# Fitting a nanobody to a DUF503 protein

A glutamate juts from a β-strand of the DUF503 domain-containing protein of *Dolosicoccus paucivorans*, offering a binder both a negative charge and a short hydrocarbon stem to lean on. The site around it takes in neighboring strands, loops and part of a helix. Nothing described here was made or tested in a lab; all structures and binding effects are predictions.

Target sequence: MSYVIVTAYEVELYFFESHHLKDKRRVLKSLIQRGRQRFGLSISEVDHLDHWQTGTIGLAIVSNSDSHNERIIDRFLKAIEEWYPVEITKLSRY

Starting nanobody: QVQLVESGGGLVQAEGSLRLSCLVSGDGLSTNGLGWYRQAPGKQREFVARISVVGTIRYADSVRGRFTISKDNSKKTLYLQMGSLQPEDTAVYYCRLIGTPSYWGQGTQVTVSS

A model of the two together, with the target as the first chain:
């Protein structure tokens, strides 16, 4: 038997090199695309859409293991701080 | 309710060491970025050190190499290990739970005598 485990988070981000809304959107577009392609995440901006320096993304992943899902998400969250001029300021699990 | 309680401040001689602690209520230590800031008399509050939700650490240039930020999730505590203290490190040190909104502790006084 298999289990369907969905793990989902809301992630608040601060874009510390952003000076205009287009700066944030450029970084966020790349971040979202890489999250989908490299990590298999379902991911979108869900709040602060018009804020030039703050953004909130929602993400989810499905497998048969919550601990597996958590490891993938953890790797993604660490990677985005490494790859992009962003800081994760709050993490909320659904 | 979010609460932050700093401790560990005091009077120390130059070149001495102190460890500050900040007890964080609830799950804030695991859900938010956390930082240390300080304010000397007559100056604006300034950044000292910060650790993100996923463990990325940043320091102000003035403390890099002398101060170490860390956290212990099991004790719900953020730490600042301060070494090689100088009189110019004298300030009230504040713990911050970073976010929208941010939350601040009441501060702990650090005084470094020459």
């Amino acid at each position: 038997m298999s289990y369907v485990i969905v793990t989902a988070y809301e992630v608040e981000l601060y874009f510390f090199e952003s000076h205009h809304l287009k700066d944030k959107r450029r970084v966020l577009k790349s971040l979202i695309q890489r999250g989908r392609q490299r990590f298999g995440l379902s991911i979108s901006e869900v709040d602060h859409l018009d804020h030039w320096q703050t953004g909130t993304i929602g993400l989810a992943i499905v497998s048969n293991s919550d601990s597996h899902n958590e490891r993938i998400i953890d790797r993604f969250l660490k990677a985005i701080e490494e790859w992009y001029p962003v800081e994760i300021t709050k993490l909320s699990r659904y | 309710q979010v609460q932050l309680v700093e401790s560990g401040g005091g009077l120390v001689q130059a070149e001495g060491s102190l460890r500050l602690s900040c007890l964080v209520s609830g799950d804030g230590l695991s859900t938010n970025g956390l930082g240390w800031y300080r304010q000397a008399p007559g100056k604006q509050r300034e950044f000292v050190a910060r650790i993100s939700v996923v463990g990325t650490i940043r320091y102000a240039d003035s403390v890099r190499g002398r101060f170490t930020i860390s956290k212990d999730n099991s004790k719900k505590t953020l730490y600042l290990q301060m070494g090689s203290l100088q009189p110019e490190d004298t300030a009230v040190y504040y713990c911050r739970l970073i976010g929208t909104p941010s939350y601040w502790g009441q501060g702990t006084q650090v005084t470094v005598s020459s």

Numbering runs sequentially along each chain, without an antibody scheme. That glutamate, Glu87, formed a salt bridge with Arg50 in the nanobody's CDR2 loop, while Ser52 and Thr56 of the same loop hydrogen-bonded to target Glu81. CDR1 paired with the target's backbone at Thr89 and Leu91, and CDR3 reached its Glu12.

Each candidate was built on and compared with the reference, the best design so far, beginning with the starting nanobody.

## 1. V54A/G99D

V54A/G99D sharply reduced predicted binding. Binder Val54 had nestled among target Lys78, Glu81 and Ile88, while binder Gly99 grazed Glu12. Alanine may have left a gap, and aspartate may have been repelled by Glu12, but no reliable pose emerged to show either.

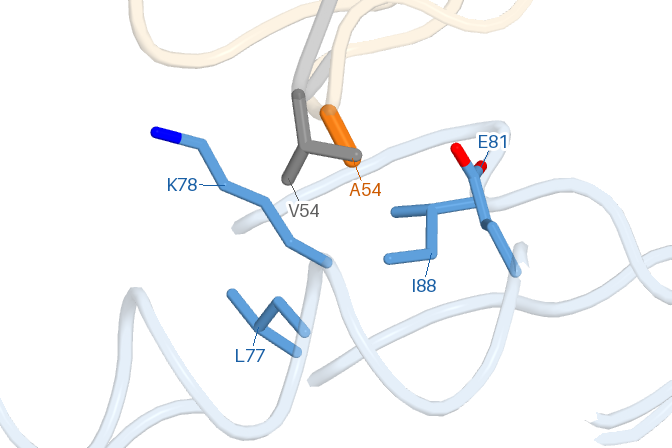
V54A beside target Leu77, Lys78, Glu81 and Ile88, with the old side chain gray, the new one orange and target residues blue. In every panel, a dashed line is a polar contact in that particular model; the text follows the consensus of the predictions, so the two can differ.

## 2. R50S/T56P

With R50S/T56P, the candidate ranked far worse and could not be placed confidently. Serine cannot replace Arg50's salt bridge to target Glu87, and proline lacks the donor groups that Thr56 could offer target Glu81. Either loss might have been enough.

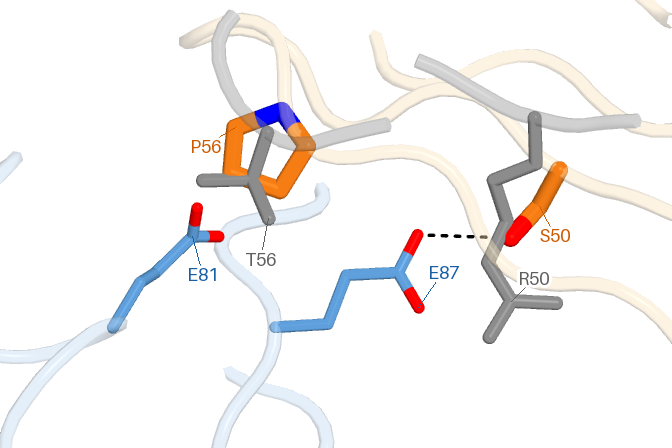
R50S/T56P with target Glu81 and Glu87.

## 3. R58V/T100R

Predicted affinity was much lower for R58V/T100R, and the pose was uncertain. Binder Arg58 had rested against target Phe16, and Thr100 had hydrogen-bonded to target Glu12. Valine may have fallen short, while arginine, despite its suitable charge, may have been too long for threonine's place.

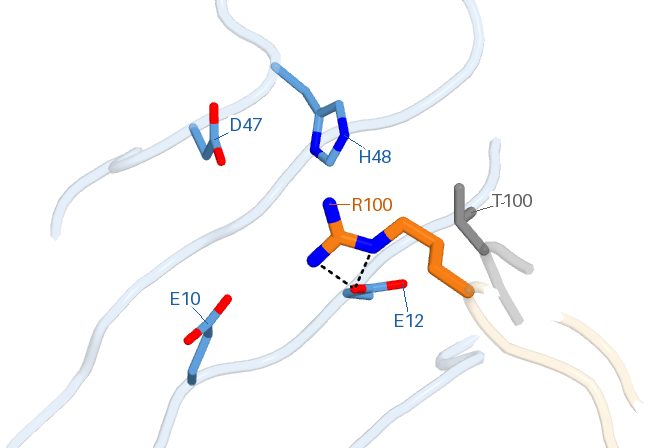
T100R near target Glu10, Glu12, Asp47 and His48.

## 4. T31R/R50K

T31R/R50K made the modelled interaction far weaker, leaving no dependable pose. Binder Thr31 had bonded to target Leu91 through its backbone, which arginine could in principle also do. Lysine kept position 50 positive, but perhaps met target Glu87 less well than arginine's broad guanidinium group.

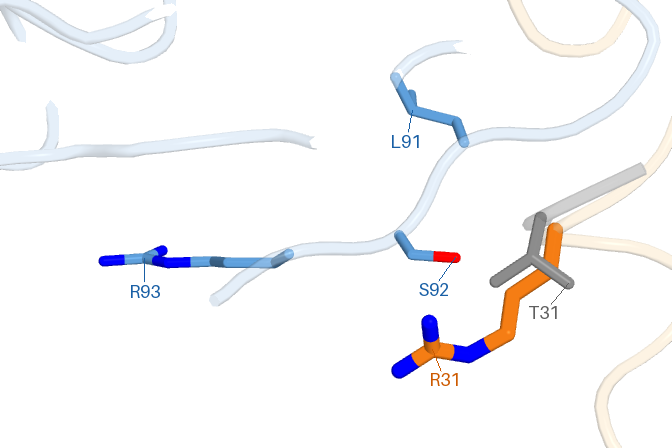
T31R alongside target Leu91, Ser92 and Arg93.

## 5. R50G/S52A

The R50G/S52A candidate ranked far worse. It removed the CDR2 groups that had made a salt bridge to target Glu87 and a hydrogen bond to Glu81, plausibly explaining why it found no settled position.

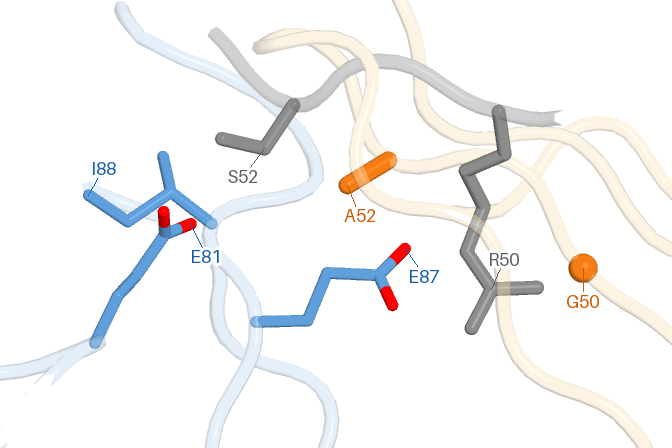
R50G/S52A with target Glu81, Glu87 and Ile88.

## 6. T31V/R58Y

T31V/R58Y improved predicted binding, and this candidate became the reference. Val31 kept the backbone bond to target Leu91, while Tyr58 lay against target Glu87 instead of Phe16. Binder Ser30 also gained contact with target Lys90 and Ser92. The new packing may have helped, though neither change could be credited alone.

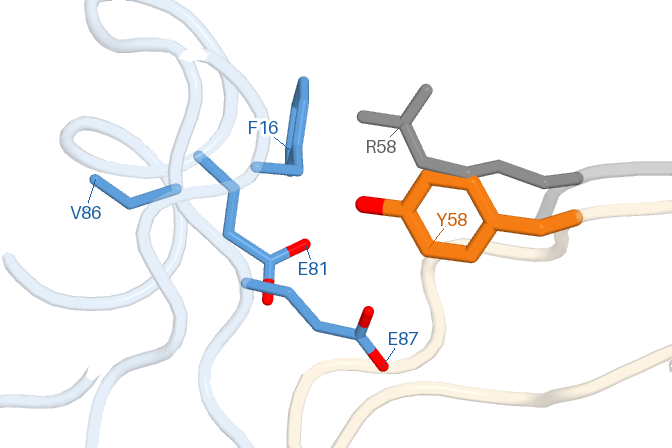
R58Y among target Phe16, Glu81, Val86 and Glu87.

## 7. V31T/S52T

Predicted affinity fell steeply with V31T/S52T, and the pose became unreliable. Position 31 simply regained its original threonine. Binder Ser52 had bonded to target Glu81 while touching Glu87, a spot where an extra methyl group may have been awkward.

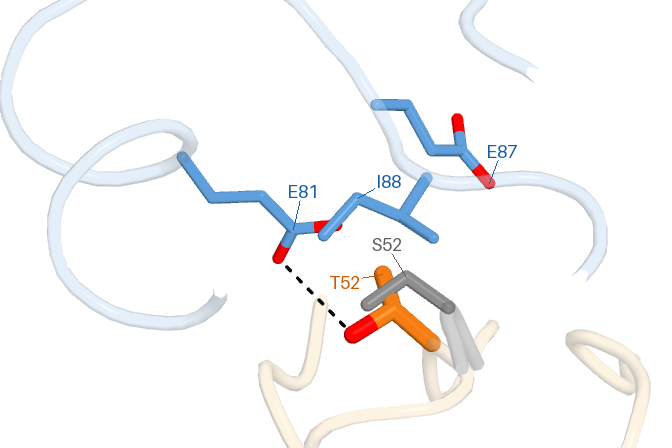
S52T next to target Glu81, Glu87 and Ile88.

## 8. S52T/I98L

S52T/I98L ranked far worse. Thr52 still hydrogen-bonded to target Glu81, and Leu98 sat against target Thr89 as isoleucine had. Elsewhere, binder Ser30 lost touch with target Lys90 and Ser92, and binder Val53 with Thr89. This suggested a small shift, but did not fully explain so large a drop.

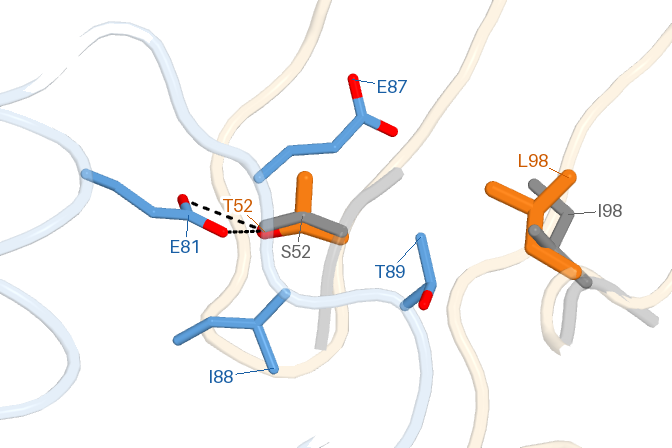
S52T/I98L with target Glu81, Glu87, Ile88 and Thr89.

## 9. S52T/I57T

The modelled interaction got much weaker with S52T/I57T, and no trustworthy pose remained. Binder Ile57 had made no lasting target contact, so replacing it may have affected the shape of CDR2. Branching at position 52, beside target Glu81 and Glu87, was again a suspect.

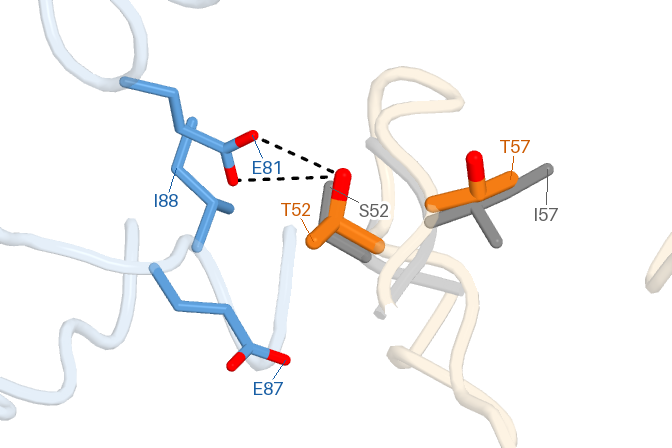
S52T/I57T with target Glu81, Glu87 and Ile88.

## 10. Y58F/G99Y

Y58F/G99Y reduced predicted binding. Phe58 stayed against target Glu87. Where glycine had only brushed target Glu12, Tyr99 pressed on Tyr14, Glu87 and Thr89 and hydrogen-bonded to Glu87. However, binder Thr100 lost its backbone bond to Glu12, and Ser30 its packing. Making room for the ring may have cost more than it gained.

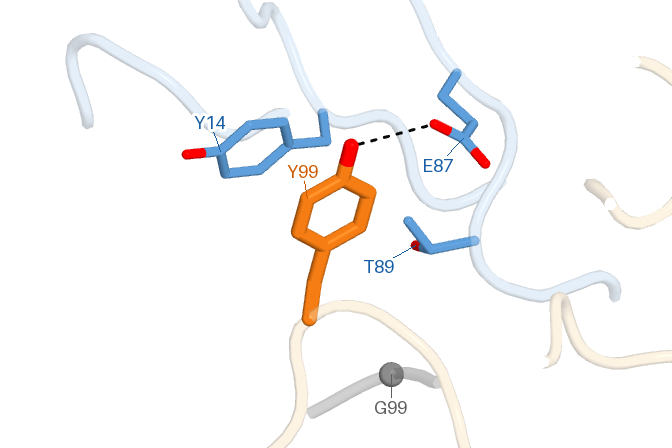
G99Y near target Tyr14, Glu87 and Thr89, with the old binder laid onto the new pose.

## 11. S30N/G99S

For S30N/G99S, predicted affinity was far lower and the placement doubtful. Binder Ser30 had touched target Lys90 and Ser92, and Gly99 had lain just within reach of target Glu12. Both residues grew, possibly crowding the interface or restricting a bend in CDR3.

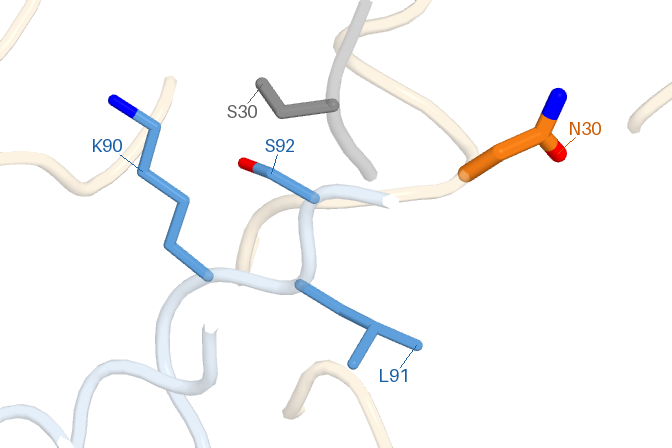
S30N near target Lys90, Leu91 and Ser92, with the candidate laid onto the reference's pose.

## 12. S52N/Y58W

S52N/Y58W ranked far worse, with no convincing pose. Binder Ser52 and Tyr58 had both leaned on target Glu87, with the serine also bonded to Glu81. Larger side chains may not have fitted this shared space.

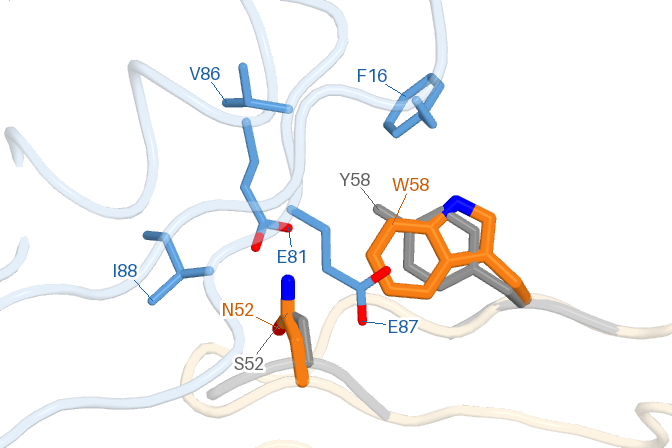
S52N/Y58W near target Phe16, Glu81 and Glu87, with the candidate laid onto the reference's pose.

## 13. L29W/T100I

L29W/T100I greatly weakened the modelled interaction and left the pose unresolved. Binder Thr100 had hydrogen-bonded to target Glu12 through backbone and side chain, and touched His48. Losing its hydroxyl probably hurt, though tryptophan also added bulk where Leu29 had skimmed target Leu91, Ser92 and Arg93.

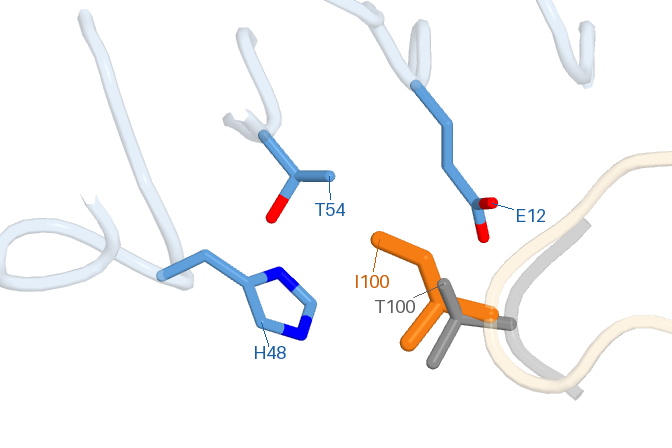
T100I beside target Glu12, His48 and Thr54.

## 14. V31T/V54L

Predicted binding was much reduced by V31T/V54L, and no clear pose emerged. Position 31 had contacted the target through its backbone, whereas binder Val54 had filled a niche among target Leu77, Lys78, Glu81 and Ile88. Leucine may have been too long for this space between helix and strand.

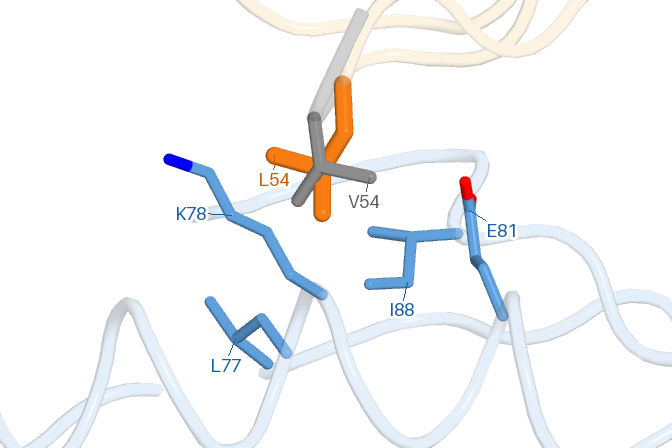
V54L among target Leu77, Lys78, Glu81 and Ile88.

## 15. V31N/V54I

V31N/V54I ranked far worse and could not be positioned reliably. Isoleucine kept valine's branching but added a carbon in the same niche. Asparagine, less inclined to form strands, may also have unsettled the backbone pairing with target Leu91.

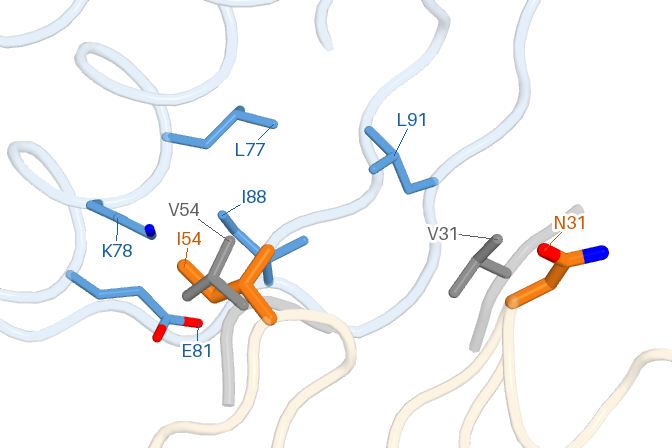
V31N/V54I with target Leu77, Lys78, Glu81, Ile88 and Leu91.

## 16. G33A/T100F

With G33A/T100F, predicted affinity was far lower and the binding mode unclear. Binder Gly33 had bonded to the backbone of target Thr89, where even a methyl group might intrude. Phenylalanine replaced Thr100's hydroxyl, a partner for target Glu12, with a bulky nonpolar ring.

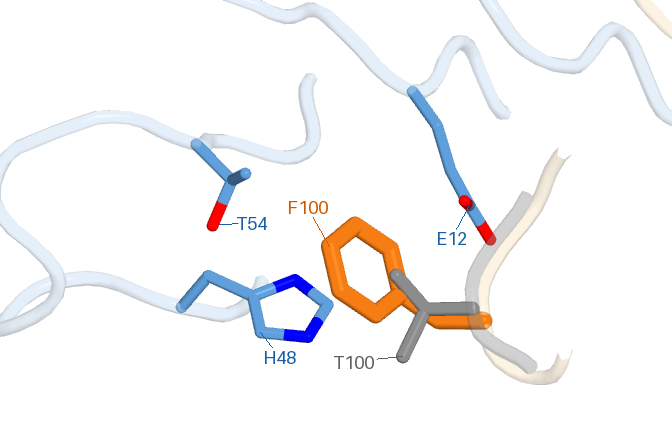
T100F near target Glu12, His48 and Thr54.

## 17. V31T/I98L

V31T/I98L strengthened the modelled interaction, giving a new reference. Thr31 kept the backbone bond to target Leu91 and Leu98 the contact with target Thr89, while binder Ser30 lost its packing. These contacts did not explain the gain. Each change had earlier fared badly alongside S52T, which cast further suspicion on that partner.

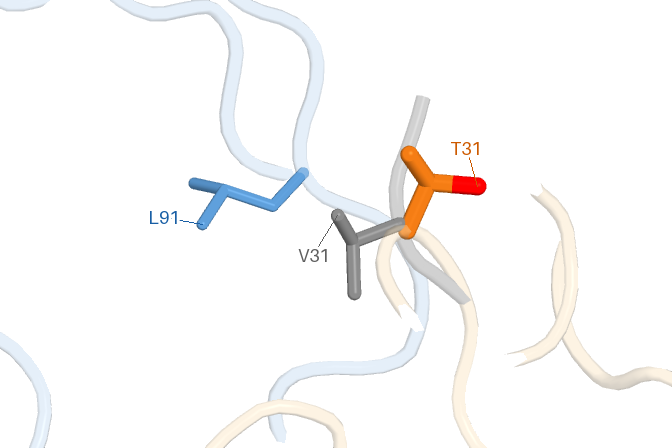
V31T beside target Leu91.

## 18. G28L/S52T

The G28L/S52T candidate ranked worse. Binder position 28 made no persistent target contact as either glycine or leucine. Thr52 retained serine's contacts with target Glu81 and Glu87 and added packing against Glu81, which may have amounted to crowding.

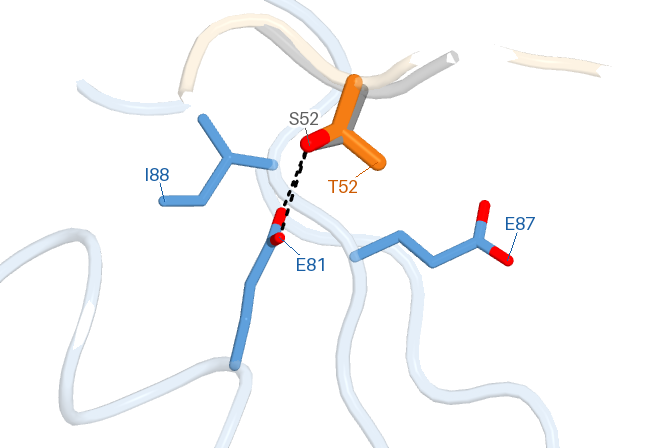
S52T with target Glu81, Glu87 and Ile88.

## 19. G28L/Y58R

Predicted affinity was higher with G28L/Y58R, and both changes were kept. Where tyrosine had only leaned on target Glu87, Arg58 formed a salt bridge with it and returned to Phe16. That plausibly outweighed the contacts lost between binder Asn32 and target Lys90, and binder Ser52 and Glu87. Leu28 still had no stable contact, though an indirect effect remained possible.

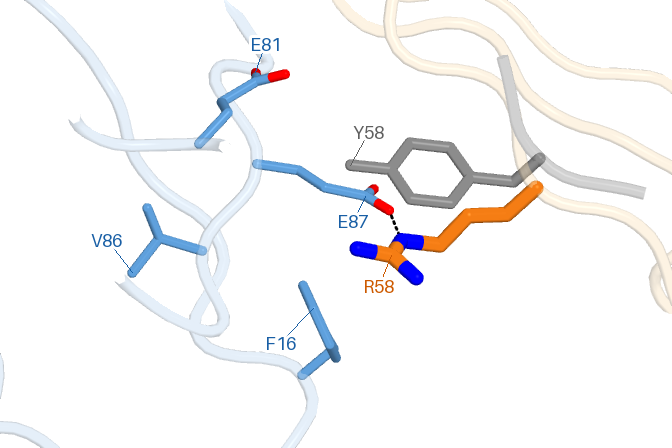
Y58R among target Phe16, Glu81, Val86 and Glu87.

## What this target wants from a binder

Candidate 19 was the best overall and ranked far better than the start. Positions 31 and 58 had reverted, leaving G28L/I98L as the only net changes, neither of them tried alone.

Final nanobody: QVQLVESGGGLVQAEGSLRLSCLVSGDLLSTNGLGWYRQAPGKQREFVARISVVGTIRYADSVRGRFTISKDNSKKTLYLQMGSLQPEDTAVYYCRLLGTPSYWGQGTQVTVSS

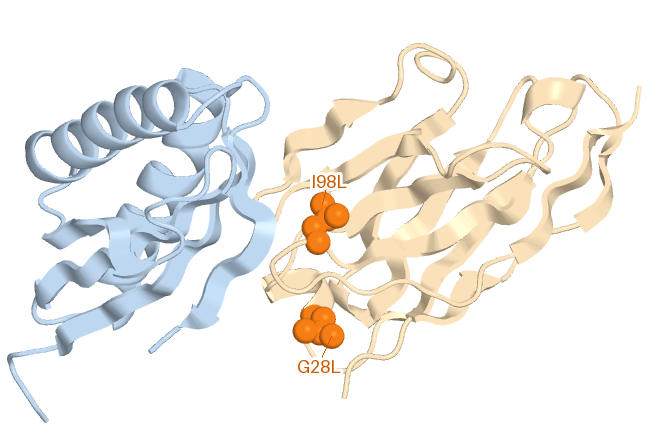
The final complex, with the target pale blue, the binder pale orange and the side chains changed by G28L/I98L as orange spheres.

The predictions favor a binder that pairs with the target's strand and gives the nearby glutamates polar partners. In the final model, binder Thr31, Gly33 and Val53 bonded backbone to backbone with target Leu91, Thr89 and Ile88. Arginines at 50 and 58 met target Glu87, and small hydroxyl-bearing residues served the other acids: Ser52 and Thr56 for Glu81, and Thr100 for Glu12.

For packing, they favor compact valines at binder positions 53 and 54, with leucine at 98 against target Thr89, accompanied by Leu28 away from the contacts. There was some latitude, as valine at 31 and tyrosine at 58 together also ranked better than the start.

Because changes came in pairs, the warnings are inferences. The predictions argue against replacing Arg50, resizing Val54, enlarging Gly99 or removing Thr100's hydroxyl. They also favor leaving Ser52 alone, since every candidate that altered it ranked worse, even when its hydrogen bond survived.